Scientist: The target is large ribosomal subunit protein uL24 from a Marinimicrobia bacterium: MNKIKREDTVMVLAGSYKGESGRVVKIIKEKNRAIVEGINKAKKHIRPTQDNPQGGIIEKELSINLSNLGLMNKGKLVKVGFGIDKDGKRYRINKKNGNKID

The starting nanobody, numbered sequentially along its chain, is: QVQLVESGGGLVQAGGSLRLSCAVSGRTSSIYAMGWFRQAPGKEREFVATIIFEFDYTLYADSVKGRFTISRDTAKNMVFLQMNSLKIEDTALYYCAVALKGRGRSLENPERYNYWGQGTQVTVSS

Backbone model:
């Protein structure tokens, strides 16, 4: 199970966007990366085609390595652990105080 | 627009302490973070510390970590830099800066910040 999920609020802990925060839009598990809303934007040129003859320039959020992201919960950076409920289902906890994150 | 007023600079002996203040006014609802940078003569502007408004999260340059503390008073829209154990190398013009919400660069990069104060001089003597 990943410590960071889609829709989490995360802080960038290292690199070119250190200190920036945002909502996780997508997790790319096979690359250990995530796309975070509003962070790591690049301009991408879309060439003209028959379906889109005008083309254009768009901004696209590029992925960030999960190891550079920290989960923000209730305004604070947390260390994520996991608990198991009575039905055997895993859930995320704040390791420092044991409280459920979800 | 956002206006910044720094205060608290001065002359202090090495090993001493000084507290800088930055009052912010204007359209403050869009502020993401406020930080301190410094510039010595002939050097580039250097990151010192920053505090994020919506989160309990601060950043420090390695050179000041453990000696300087950034804090804020939310009610007064003020940010402070407590500088302890001052060294001669800390001599510089200290700037307060505001980073607005939105996409940007690292908060350690001066280009991330949208508004700057005029600076307050800190001089550390031996």

Colleague: However plausible they seem, all structures and binding effects here are computed, not measured.

Scientist: What do Y32H and E111L do to the nanobody?

Colleague: That mutant is predicted to bind far more weakly. Y32 in CDR1 hydrogen-bonds to target G19 and S21, while E111 in CDR3 has no steady contact. The mutant cannot be placed reliably, so the cause is unclear.

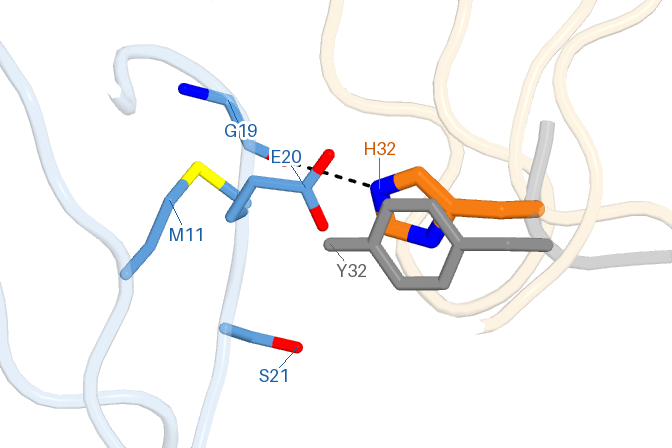
Y32H near target G19, E20 and S21, with the old side chain gray, the new orange and target residues blue. These views use one predicted model apiece and draw its polar contacts as dashes; a bond that most other predictions lack is treated as absent in the text.

Scientist: What about E111L with R103G instead?

Colleague: Predicted binding is tighter, making this the running best. In CDR3, R103 rests against target G38, whereas glycine only grazes target E20. Position 111 still has no steady partner, so the contacts don't explain the gain.

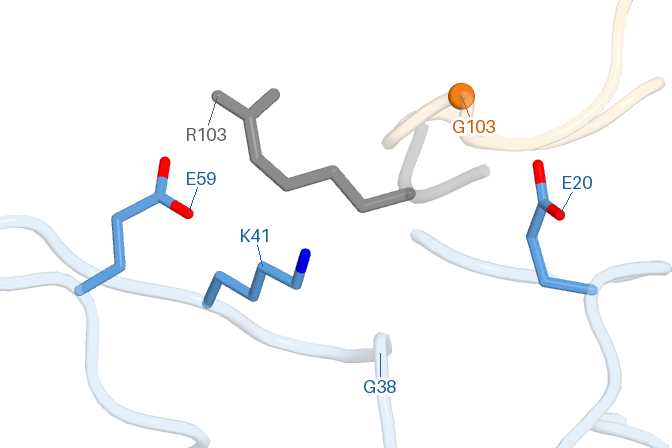
R103G near target E20 and G38.

Scientist: Building on that, F55T and Y57V in CDR2?

Colleague: Binding is expected to be much weaker. F55 lies against target T9, M11, S21, M72 and G75, and Y57 against target M11, L13 and L77. No reliable pose emerges; smaller side chains probably cannot cover this largely hydrophobic patch.

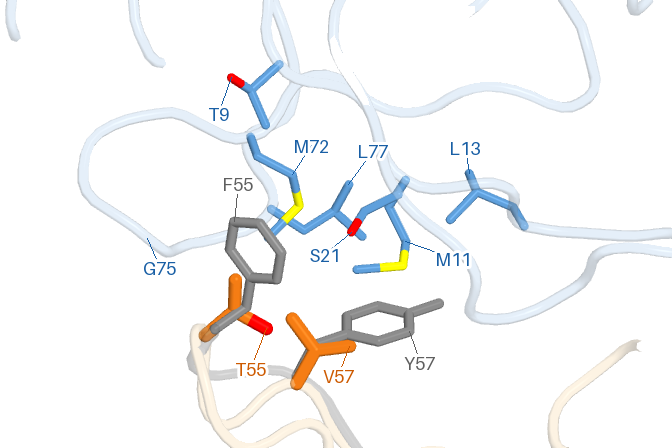
F55T and Y57V overlaid on the earlier pose, near target M11, L13, M72 and L77.

Scientist: And D56P with E108Y?

Colleague: Far weaker binding is predicted, with no dependable pose. D56 makes a backbone hydrogen bond with target G75, which proline could disrupt. E108 forms a salt bridge with target K18, which uncharged tyrosine cannot replace.

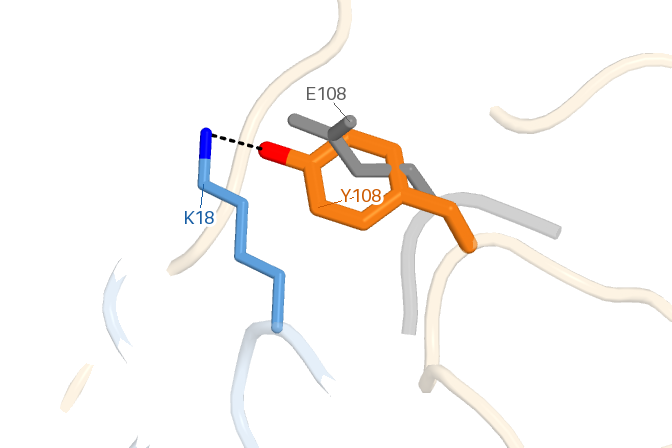
E108Y beside target K18.

Scientist: How do F55S and Y57W fare?

Colleague: This mutant is modelled to bind far more weakly, and its placement is uncertain. A larger ring at 57 apparently cannot make up for losing the one over target M11 and M72, or itself fits poorly.

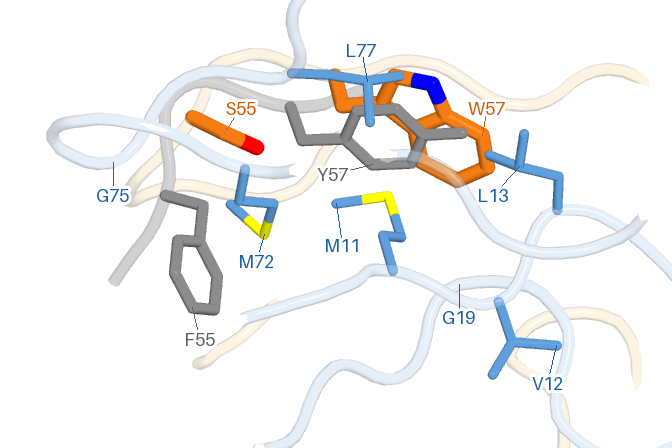
F55S and Y57W near target M11, L13, M72 and L77.

Scientist: What if S106N accompanies E108Y?

Colleague: Predicted affinity falls sharply. S106 bonds backbone to backbone with target S16, but the mutant has no trustworthy pose to compare. Both E108Y mutants give up the charge facing target K18, a plausible shared cause.

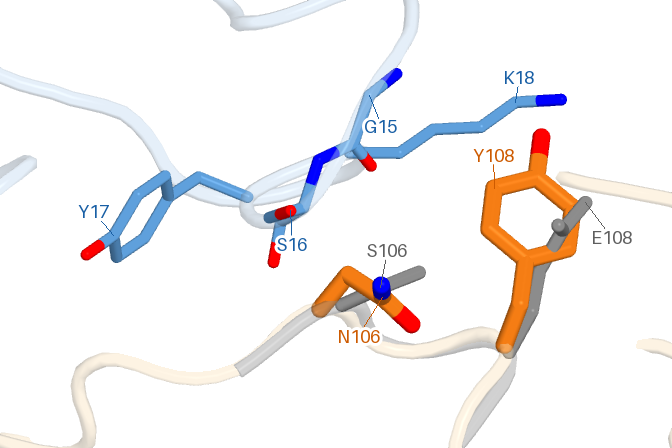
S106N and E108Y overlaid on the earlier pose, near target S16 and K18.

Scientist: And G103R with R105G?

Colleague: The pair is predicted to bind much more weakly, without a clear pose. G103 only brushes target E20, and R105 target S16, Y17 and E20. Such light contacts explain little; moving the glycine may reshape CDR3.

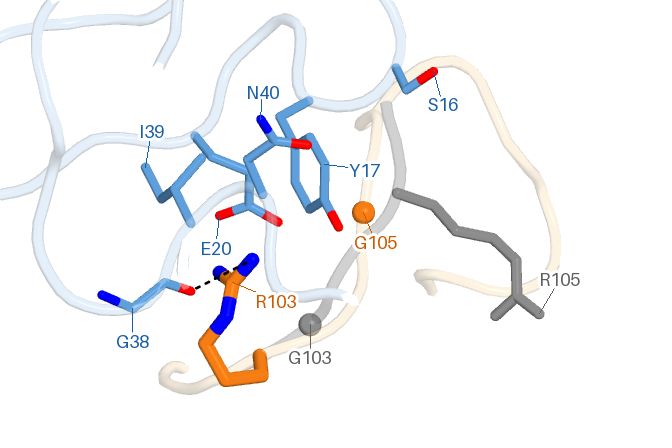
R105G and G103R near target S16, Y17, E20 and G38.

Scientist: What comes of S106P and L107S?

Colleague: Computed binding is far weaker. The original residues pair their backbones with target S16 and K18, and L107 also touches target G19. The new arrangement is unresolved, but proline might distort that pairing, and serine offers less nonpolar surface.

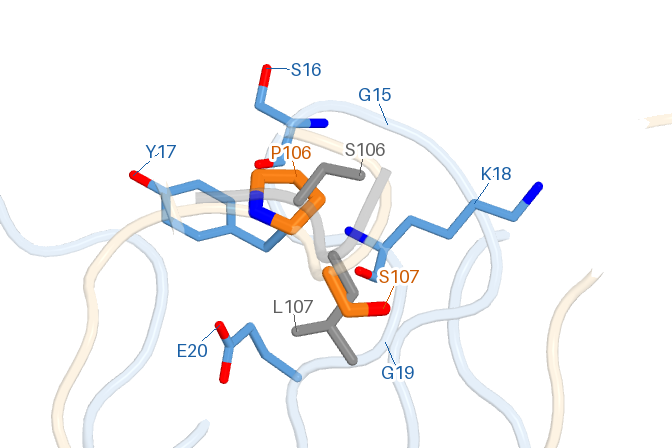
S106P and L107S overlaid on the earlier pose, near target S16, K18 and G19.

Scientist: How about D56N and L59F?

Colleague: That mutant is expected to bind far more weakly. F59 keeps leucine's contact with target K18 and adds G19, but N56 loses target G75 and K76. F55 also leaves target T9, and Y57 target L13, suggesting that CDR2 sits less snugly.

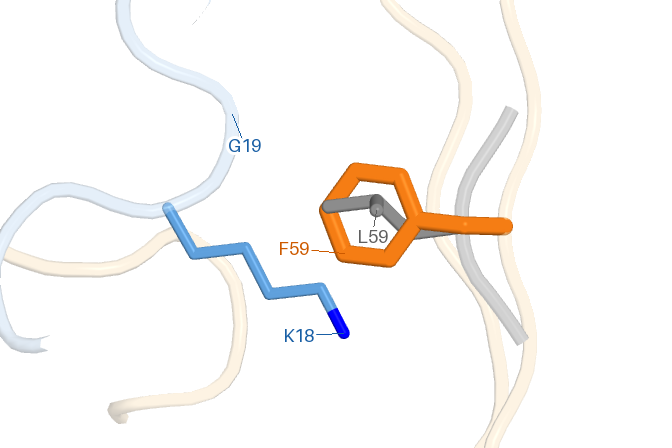
L59F beside target K18 and G19.

Scientist: And G103R with L107M?

Colleague: Predicted binding weakens. M107 keeps leucine's contacts and reaches target E20, which gains a hydrogen bond from binder R105 and is still only grazed by 103. However, D56 loses target G75 and K76, and Y57 loses target L13, perhaps outweighing those gains.

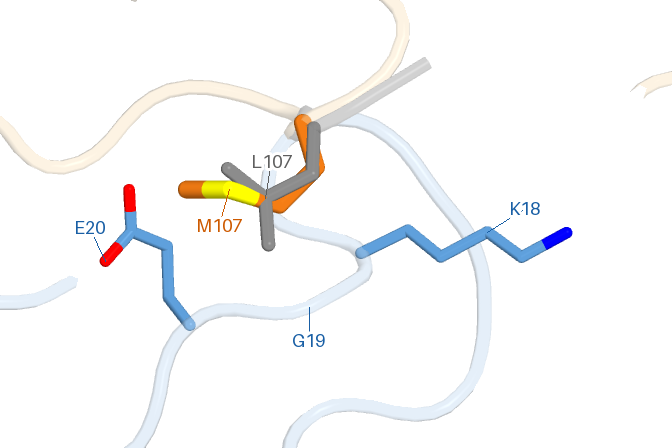
L107M near target K18, G19 and E20.

Scientist: What do Y57F and L59M change?

Colleague: Predicted affinity is about the same, so neither is kept. F57 retains target M11 and L13 but not L77, M59 still meets target K18, and binder I52 loses target G19. The tyrosine hydroxyl seems dispensable.

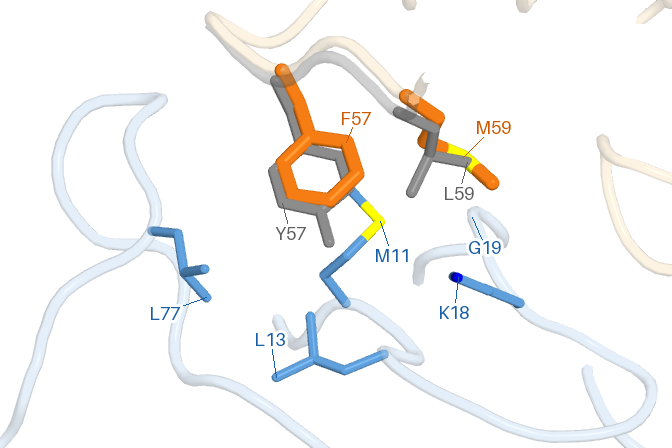
Y57F and L59M near target M11, L13, K18 and L77.

Scientist: And K101R with E108I?

Colleague: This mutant is predicted to bind more weakly. Position 101 has no steady contact either way, while isoleucine gives up the salt bridge and packing with target K18. New contacts from S106 to target Y17 and K18 apparently don't compensate.

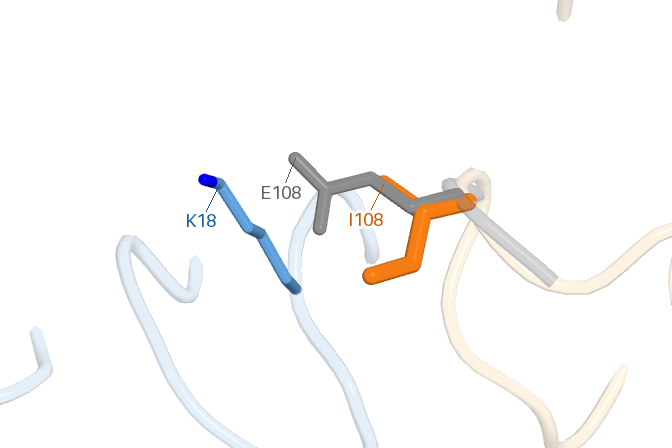
E108I beside target K18.

Scientist: What happens with I52K and F55L?

Colleague: Modelled binding becomes much weaker, with no convincing pose. I52 sits against target M11 and G19, so lysine would bring charge to a nonpolar contact. Leucine may also cover less of the patch than F55 does.

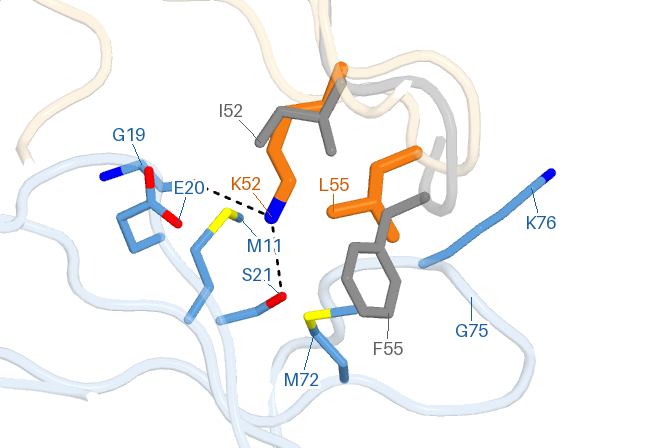
F55L and I52K near target M11, G19, S21 and M72.

Scientist: And T58S with L107V?

Colleague: Together they are predicted to bind more tightly, and both join the running best. V107 keeps leucine's contacts, and 58 still has no steady partner. L59 gains target G19 as I52 loses it, while S106 adds packing on target Y17 and a hydrogen bond to target K18's backbone. The loops may settle better, though neither mutation can be credited alone.

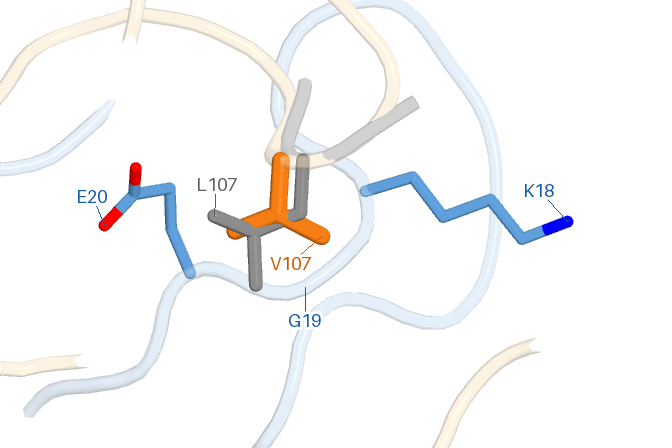
L107V near target K18, G19 and E20.

Scientist: What about the reversions G103R and V107L?

Colleague: Weaker binding is predicted. Position 107 keeps its contacts and R103 merely skims target E20, but Y32 stops packing against that glutamate. Target G19 trades binder L59 for I52. The larger side chains may shift their neighbours.

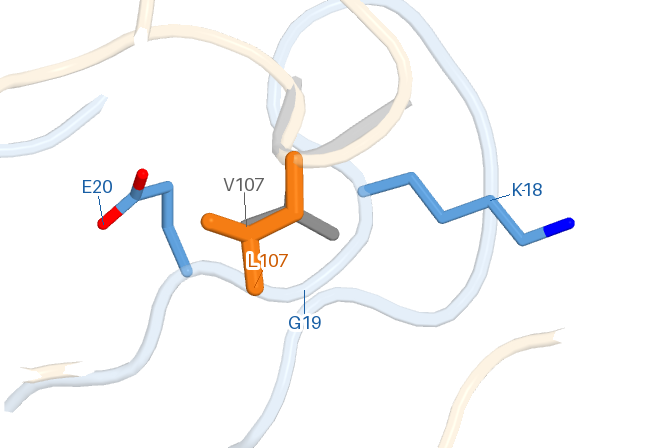
V107L near target K18, G19 and E20.

Scientist: And G103V with R112H?

Colleague: Expected affinity drops steeply, leaving no credible pose. R112 forms a salt bridge with target E20 that the shorter, mostly neutral histidine is unlikely to keep. Valine could also restrict the loop at 103.

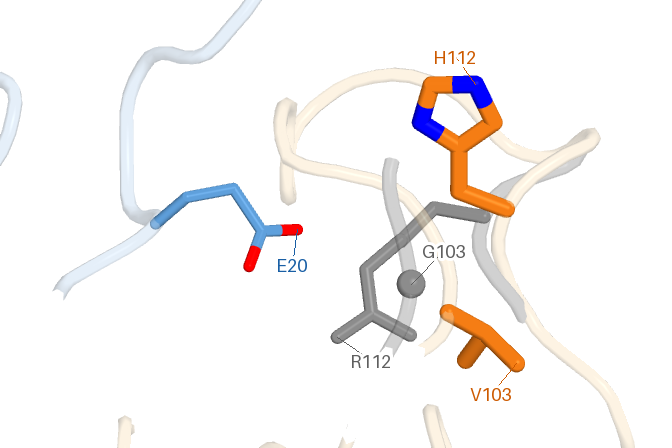
R112H and G103V overlaid on the earlier pose, near target E20.

Scientist: How do Y32H and E54G fare?

Colleague: The mutant is predicted to bind more tightly and becomes the running best. H32 keeps the hydrogen bond to target G19's backbone and swaps bonding to target S21 for E20. Position 54 has no steady contact either way. I52 regains target G19 from L59, and S106 loses its added contacts. Y32H accompanied a large predicted loss earlier, so either its surroundings matter or E54G supplies the gain.

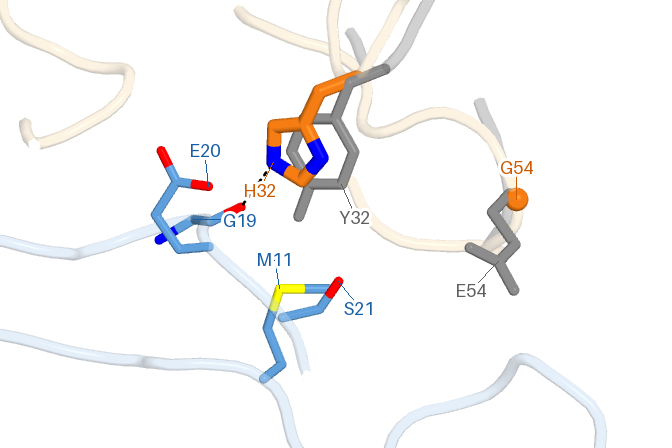
Y32H and E54G near target M11, G19, E20 and S21.

Scientist: Which design is best overall?

Colleague: That one, carrying Y32H, E54G, T58S, R103G, L107V and E111L. It is predicted to bind far more tightly than the start, with moderate confidence in its interface: QVQLVESGGGLVQAGGSLRLSCAVSGRTSSIHAMGWFRQAPGKEREFVATIIFGFDYSLYADSVKGRFTISRDTAKNMVFLQMNSLKIEDTALYYCAVALKGGGRSVENPLRYNYWGQGTQVTVSS

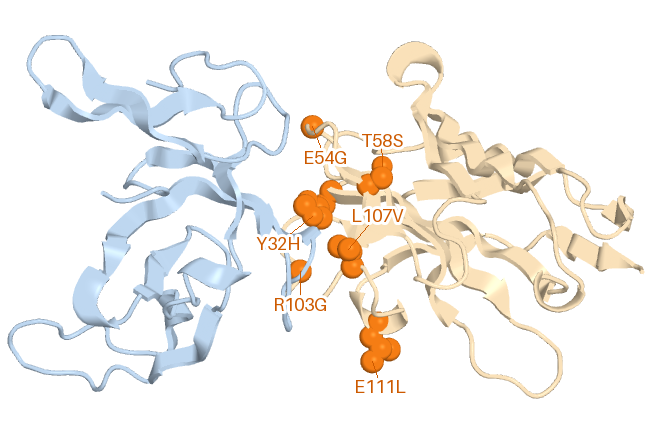
The final complex, with the target pale blue, the binder pale orange and side chains changed from the start as orange spheres.

Scientist: So what does this target want from a binder?

Colleague: In CDR2, the predictions favor nonpolar I52 and aromatic rings at 55 and 57 over the patch around target M11, with D56's backbone bonded to target G75. In CDR3, they favor backbone pairing from 106 and 107 to target S16 and K18, an acid at 108 facing target K18, and arginine at 112 facing target E20. Glycine at 103, compact valine at 107 and a hydrogen-bonding ring at 32 also appear to suit it.

They disfavor shrinking the CDR2 rings, charging 52, removing either salt bridge, or placing proline where backbones pair. Since the mutations came in pairs, each single-position preference remains an inference.